Target, antibiotic biosynthesis monooxygenase from bacteria: MIEAVSKLFAKEDKIEDLISVFKEMVEPTKKEKGYILYEMYQDKDNPSVLIVLEQWESKEDFDAHCSSEHFYRIVPQMLACMDKESEVNICHRVA

Starting antibody Fv, with its heavy (H:) and light (L:) chains each numbered sequentially: VH: QVQLVQSGAEVKKPGASVKVSCKAFGYTFIKYVMHWVRQAPGQGLEWVGWIIPPFGITRYAQKFQGRVTMTRDTSISTAYMELSRLRSDDTAVYYCARLLTLDFGIGLAYWGQGTMVTVSS VL: DIQMTQSPSSVSASVGDRVTIACQASQSISNFLNWYQQRPGKAPQLLIYKASSLHSGVPSRFSGSGSGTDFTLTINSLQPEDFATYYCQQSYTSSWTFGGGTKLEIK

The predicted pose of the binder on its target:
Amino acid sequence: MIEAVSKLFAKEDKIEDLISVFKEMVEPTKKEKGYILYEMYQDKDNPSVLIVLEQWESKEDFDAHCSSEHFYRIVPQMLACMDKESEVNICHRVA
Amino acid sequence: QVQLVQSGAEVKKPGASVKVSCKAFGYTFIKYVMHWVRQAPGQGLEWVGWIIPPFGITRYAQKFQGRVTMTRDTSISTAYMELSRLRSDDTAVYYCARLLTLDFGIGLAYWGQGTMVTVSS
Amino acid sequence: DIQMTQSPSSVSASVGDRVTIACQASQSISNFLNWYQQRPGKAPQLLIYKASSLHSGVPSRFSGSGSGTDFTLTINSLQPEDFATYYCQQSYTSSWTFGGGTKLEIK
């Protein structure tokens, strides 16, 4: 099982755009093999900070997501909204 | 104006590794996917892969899977391609290239000058 | 991977001629087909994107057409600077492929 937490840093004038673009990713992602969880949250104190939680049955399924047609099509639109490099942590559940 | 400046030519022996750099100027580095394309002498263009700079996510052509690693340093707007276990048929000019716009499916409008990598015994 | 087949592999022509170059995809790629020109010793240059859109600064004697699997690059009234190698390339999937190239030589 792959579990990932990603912190995305949106440009202040692009926060809603980033959220909207991510929403387009969600429905195709739910249809992928090995999908368990794929959600975005906004930091309460820092609206430009968006946190993506992901769970996949295997590393191969996560890699397939990153090579999927919808990822390829949508990611450039996400990049246009970003202020700086994201922070990505590959995790496992401990509680 | 967009400019991609690559590291200099390299001569390597079989079995070694090479790391080619591509420094970006004139645009926001994290906003665009970076591609790598090679061309053996007298041959056609061959896509090697791409990297998404803010995420570090990569896609490689099947032929290079397991031997190529693409990385970047966003603090200096630089992409890297490392090819390991070099063979004589890896002798080629290696280009970095960037998309015309942010729209998916658009072609490569900006190319580095190319880096000649020669693999010989 | 989507295979891209160019024809012919080479063509001899004279200044002022009209030339067509064909590119065929092994499956439908909609209009996500790009054309590049490469002059000897130079990096490739984008000519046409999305099958038929001319990149900025490309002369109007260049045109592209097609969709699905069959695509054409046409050069009307060849100029001396047009003698080069031309590549098609699909950007429909995340795994890109180039055609084998068509070398356009002076007769």

All structures and outcomes here are computed predictions, and none has been checked by experiment.

## Candidate 1: H:W50R

With H:W50R, in CDR-H2, predicted binding is much weaker than for the starting design, which remains the baseline. The tryptophan only grazes target C66, yet the arginine variant has no reliable modelled binding position. So small a contact does not explain the loss, though the ring may support neighbouring binder loops in a way that a flexible, charged side chain cannot.

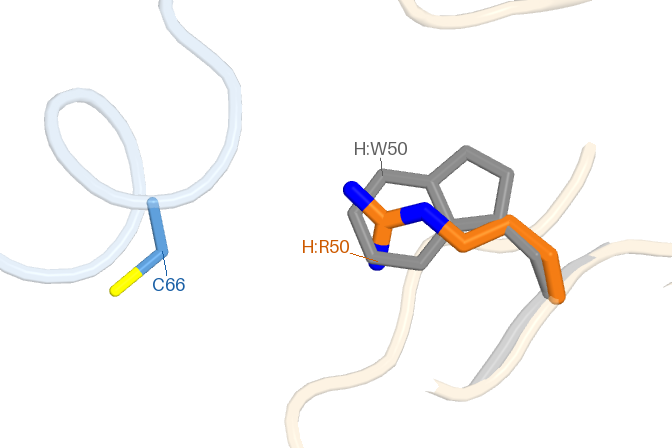
H:W50R is overlaid on the baseline pose near target C66, with the old side chain gray, the new one orange and the target blue. Here and below, any dashes link polar atoms that lie close in one sampled model; the description keeps to bonds found in a majority of the models.

## Candidate 2: H:F55I and L:S94G

Predicted affinity falls sharply when H:F55I in CDR-H2 is paired with L:S94G in CDR-L3, and neither is kept. In the baseline, H:F55 rests against target L8, L79, M82 and S86, while L:S94 hydrogen-bonds to the target S67 backbone and touches Y72. The variant cannot be placed with confidence. Isoleucine may fill the largely hydrophobic patch less well, and glycine lacks the serine hydroxyl, but their effects cannot be separated.

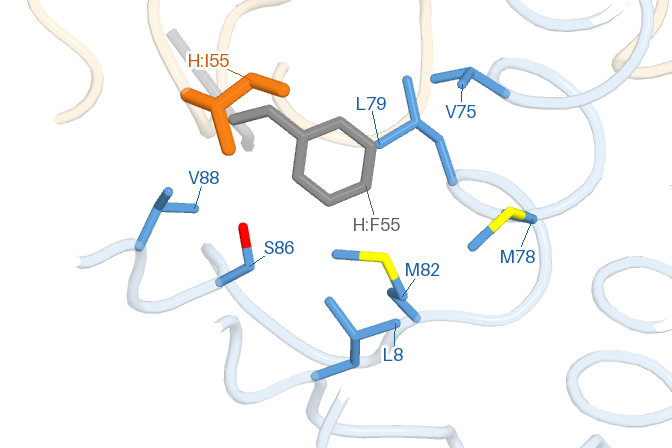
H:F55I is shown with target L8, V75, M78, L79, M82, S86 and V88.

## Candidate 3: H/L pair with L:S94K

L:S94K alone gives far lower predicted affinity, so the baseline stands. The serine's contacts with target S67 and Y72 give way to an uncertain binding arrangement. A plausible reading is that lysine is too long for a site where a short hydroxyl side chain reaches the target backbone.

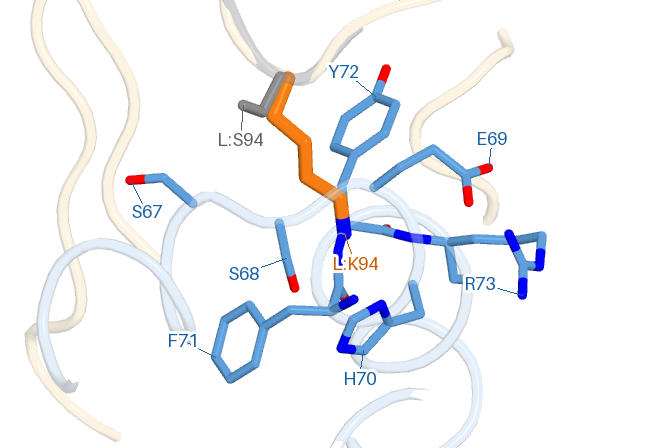
L:S94K is overlaid on the baseline pose beside target residues S67 through R73.

## Candidate 4: H:K31L

The CDR-H1 change H:K31L weakens predicted binding and is not retained. The lysine lies near target K11, so leucine removes a possible repulsion between positive charges, but the variant settles into no dependable pose. The contacts do not account for this result. The site may suit a polar side chain despite the nearby like charge.

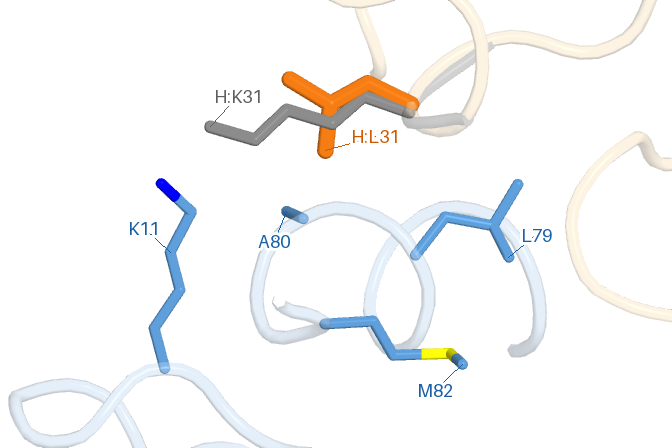
H:K31L is overlaid on the baseline pose with target K11, L79, A80 and M82.

## Candidate 5: L:W96P

Predicted binding is far weaker with L:W96P in CDR-L3, leaving the baseline unchanged. The tryptophan forms a hydrogen bond with target Y72, whereas the proline variant yields no trustworthy model of the complex. Proline lacks both the large ring and its NH donor and also restricts the backbone, any of which could contribute.

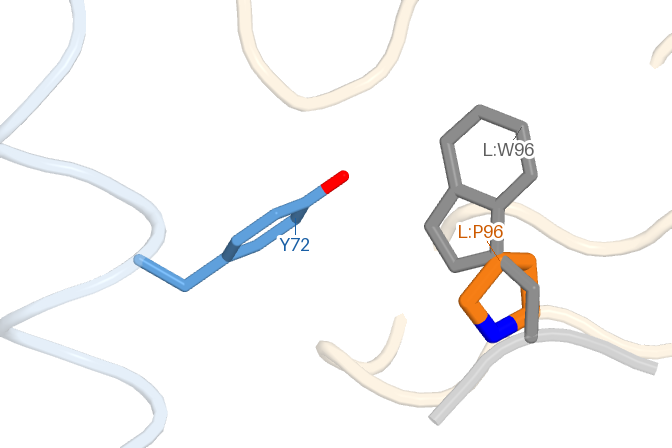
L:W96P is shown next to target Y72.

## Candidate 6: L:S94R

L:S94R lowers predicted affinity greatly and is set aside. The serine sits against target S67 and Y72, but with arginine the binder's placement becomes uncertain. The similar result with lysine suggests that long, positively charged side chains fit poorly here, without showing whether size or charge matters more.

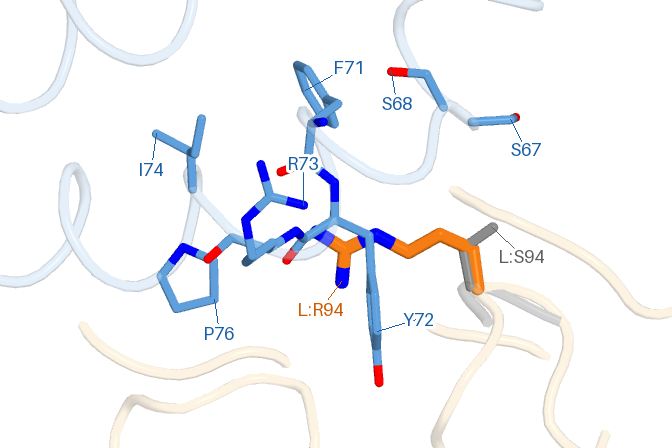
L:S94R is overlaid on the baseline pose among target residues including S67, F71, Y72 and R73.

## Candidate 7: H:G105R

Predicted affinity rises with H:G105R in CDR-H3, and this candidate becomes the baseline. Glycine hardly reaches target Y72, whereas arginine lies against it. The neighbouring H:F104 also trades its contact with target R73 for V75, P76 and L79, while H:I52 loses target V75 and H:R59 no longer rests on target S67. Arginine's long chain and flat charged group suit an aromatic partner, so the gain may reflect both better coverage of Y72 and a more hydrophobic seat for H:F104.

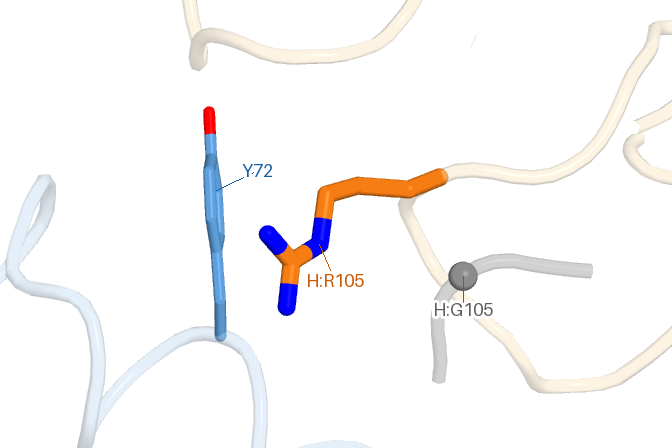
H:G105R is shown beside target Y72.

## Candidate 8: L:Y92P

Adding L:Y92P in CDR-L3 makes predicted binding weaker, so the tyrosine stays. Proline makes fuller contact with target Y72 than the tyrosine does, but L:S94 stops resting against that residue and H:F104 loses target L79. The rigid proline may reshape the loop, creating a local contact at a greater cost elsewhere.

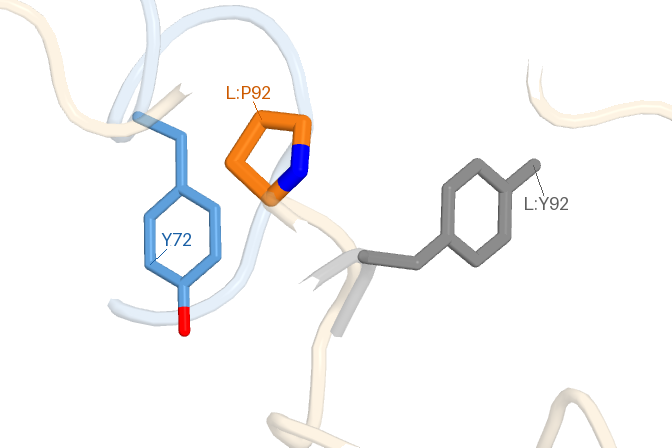
L:Y92P is shown with target Y72.

## Candidate 9: H:F104P

With H:F104P in CDR-H3, predicted affinity falls steeply, and the change is dropped. Phenylalanine spans target Y72, V75, P76 and L79. Proline keeps Y72 and P76 and adds a backbone hydrogen bond with Y72, but misses V75 and L79. Elsewhere, H:I52 regains target V75 and L:W96 gains a hydrogen bond to target Y72, while a backbone hydrogen bond between L:S94 and Y72 disappears. The new contacts apparently cannot replace the ring's hydrophobic coverage of this helix.

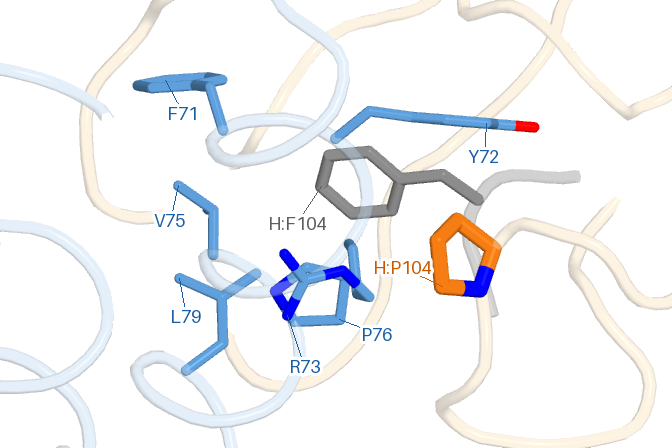
H:F104P is shown against target F71, Y72, R73, V75, P76 and L79.

## Candidate 10: H:I30T

H:I30T, in CDR-H1, leaves predicted binding much weaker and is not carried forward. Isoleucine leans on target K84, and the threonine variant has no well-defined position on the target. Lysine offers a hydrocarbon stem below its charged tip, which the smaller, more polar threonine may cover less well.

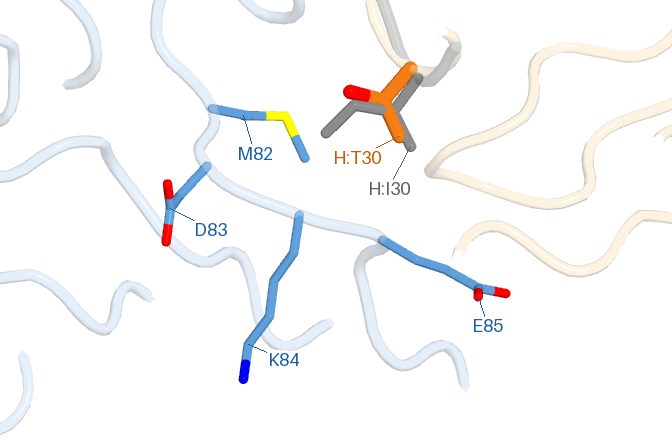
H:I30T is shown near target M82, D83, K84 and E85.

## Candidate 11: H:I30V and H:F55Y

Combining H:I30V with H:F55Y gives much lower predicted affinity, and the baseline holds. The original residues contact target K84 and the patch around L79 and M82, respectively, while the variant's interface cannot be modelled reliably. Valine shortens the reach at H:30, and tyrosine brings a hydroxyl into mostly nonpolar surroundings. Both changes are chemically conservative, and either or both could be responsible.

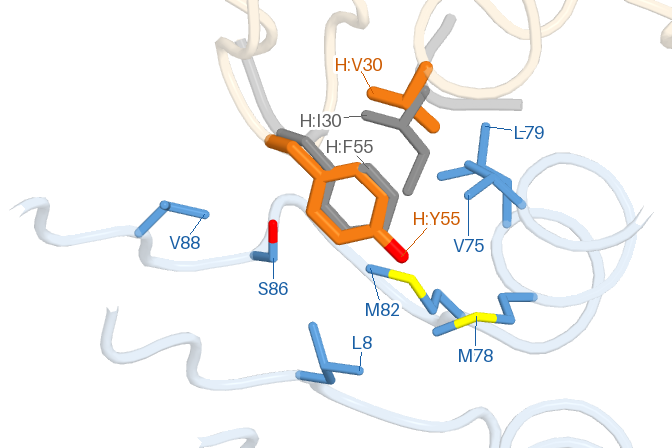
The H:F55Y and H:I30V variant is shown with target residues including L8, L79, M82, S86 and V88.

## Candidate 12: H:I106T

Predicted affinity is essentially unchanged by H:I106T in CDR-H3, so the baseline keeps isoleucine. Neither side chain makes a persistent contact with the target. H:I30 picks up target M82 and H:F104 loses target L79, shifts that seem either minor or offsetting.

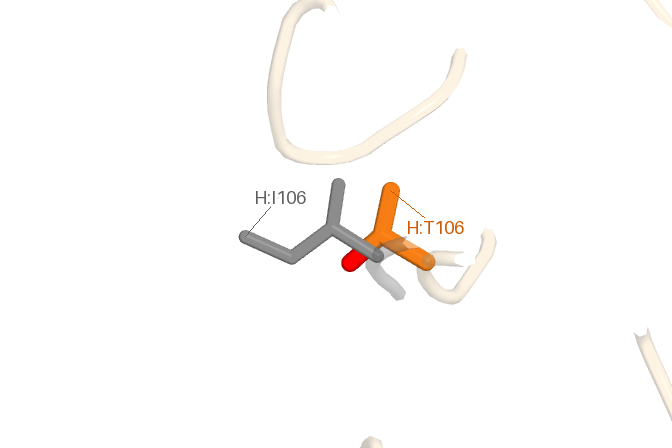
H:I106T is shown with no target residue close enough to be drawn.

## Candidate 13: H:L102G

The CDR-H3 change H:L102G strengthens predicted binding and joins H:G105R in the baseline. Leucine sits against target A80, whereas glycine only brushes P76, and the backbone hydrogen bond between L:S94 and target Y72 is lost. These contacts do not explain the gain. Extra flexibility may help the loop in this particular sequence.

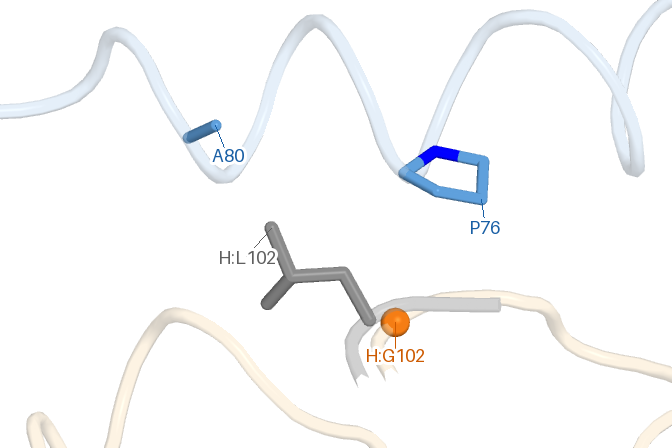
H:L102G is shown with target P76 and A80.

## Candidate 14: H:P54N and H:I106T

With H:P54N in CDR-H2 and H:I106T together, predicted affinity is higher, and both enter the baseline. Proline touches target L79 and M82 and uses its backbone to hydrogen-bond with S86. Asparagine gives up M82 but keeps L79 and the backbone pairing, and its side chain bonds to S86 and to the backbones of K84 and S86. H:I30 gains target D83 and H:W50 hydrogen-bonds to target Y72, while packing is lost between H:K31 and target A80 and between H:F104 and target F71.

H:T106 still has no lasting target contact and is neutral alone in candidate 12. The asparagine is therefore the likely source of the gain, plausibly because its amide can both donate and accept hydrogen bonds along the target loop.

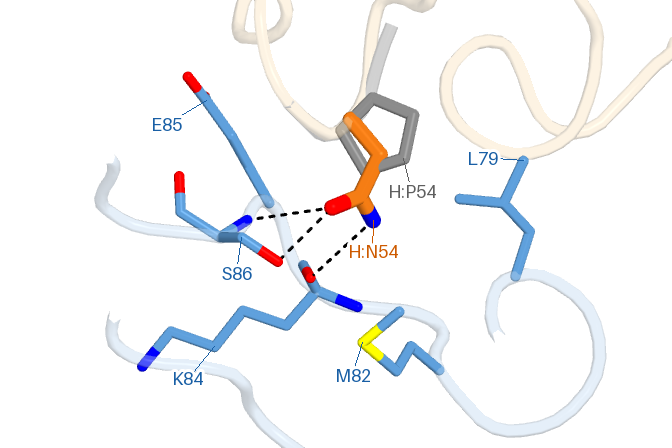
H:P54N is shown with target L79, M82, K84, E85 and S86.

## Candidate 15: H:G102L

H:G102L restores the leucine, and predicted affinity rises, making this the baseline. A glancing contact with target P76 is replaced by packing against A80, and H:K31 gains a salt bridge to target D83. Because the opposite change is favored in candidate 13, the preference at H:102 appears to depend on the surrounding sequence. With H:N54 and H:T106 present, the binder may sit in a way that accommodates leucine better.

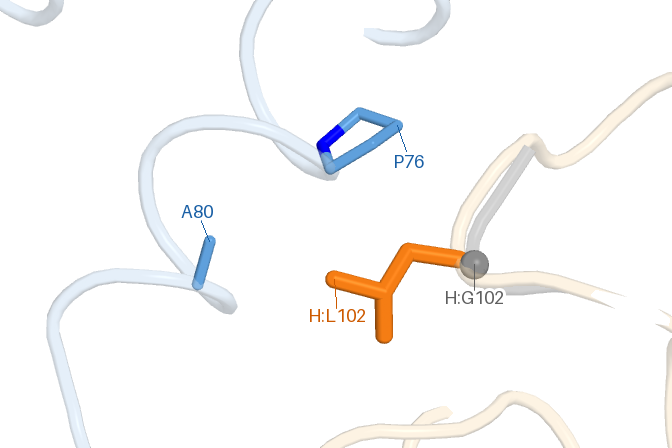
H:G102L is shown beside target P76 and A80.

## Candidate 16: H:N54D and L:S53T

Predicted binding is weaker when H:N54D accompanies the CDR-L2 change L:S53T, and neither is adopted. Aspartate still touches target L79 and hydrogen-bonds with S86, but loses the bond to the K84 backbone and the backbone pairing with S86. Target D83 also loses its packing with H:I30 and its salt bridge with H:K31. Neither residue at L:53 engages the target consistently. Aspartate, which lacks the amide donor and adds negative charge near target E85, is the likelier cause, although it is not tested alone.

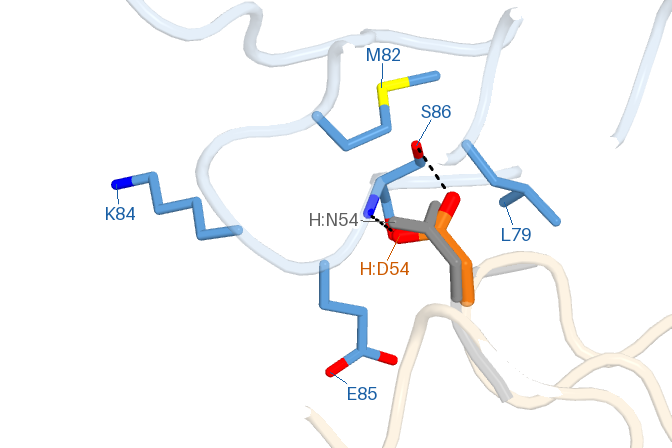
H:N54D is shown with target L79, M82, K84, E85 and S86.

## Final design and target preferences

Candidate 15 is the best design overall, with far higher predicted affinity than the start and a confidently modelled interface. It carries H:P54N, H:G105R and H:I106T.

Final sequence: VH: QVQLVQSGAEVKKPGASVKVSCKAFGYTFIKYVMHWVRQAPGQGLEWVGWIIPNFGITRYAQKFQGRVTMTRDTSISTAYMELSRLRSDDTAVYYCARLLTLDFRTGLAYWGQGTMVTVSS VL: DIQMTQSPSSVSASVGDRVTIACQASQSISNFLNWYQQRPGKAPQLLIYKASSLHSGVPSRFSGSGSGTDFTLTINSLQPEDFATYYCQQSYTSSWTFGGGTKLEIK

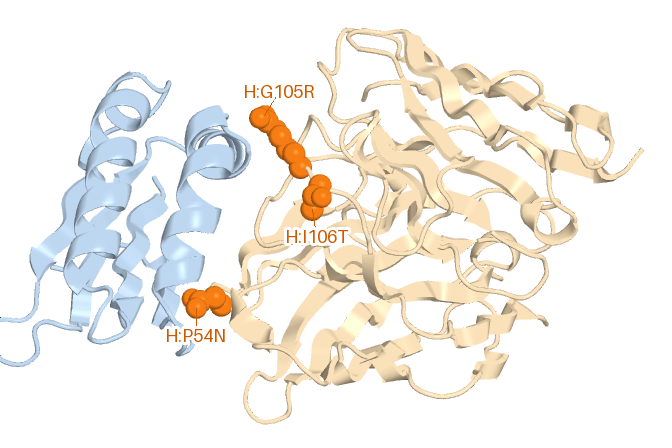
The whole final complex is shown with the target pale blue, the binder pale orange and the side chains that differ from the start as orange spheres.

On the target's helical surface, the predictions favor broad, mostly hydrophobic coverage. An aromatic H:F104 spans target F71, Y72, V75, P76 and L79, supported by H:I52 and H:I57, while H:F55 covers target L79, M82, S86 and V88. Around target Y72, they favor tryptophan at H:50, arginine at H:105 and a small polar serine at L:94.

Along the target loop from D83 to S86, the predictions favor matched polar groups beside the nonpolar H:I30. The H:N54 amide bonds to the target backbone, H:K31 pairs with target D83, and framework residues H:R72 and H:T74 hold target E85 by a salt bridge and hydrogen bonding. Leucine is preferred at H:102 in this setting, and H:106 tolerates isoleucine or threonine.

The predictions argue against long positive side chains at L:94, arginine at H:50, threonine at H:30, leucine at H:31, and proline at H:104, L:92 or L:96. Aspartate at H:54 and replacements for H:F55 also look unfavorable, though that evidence comes only from paired changes.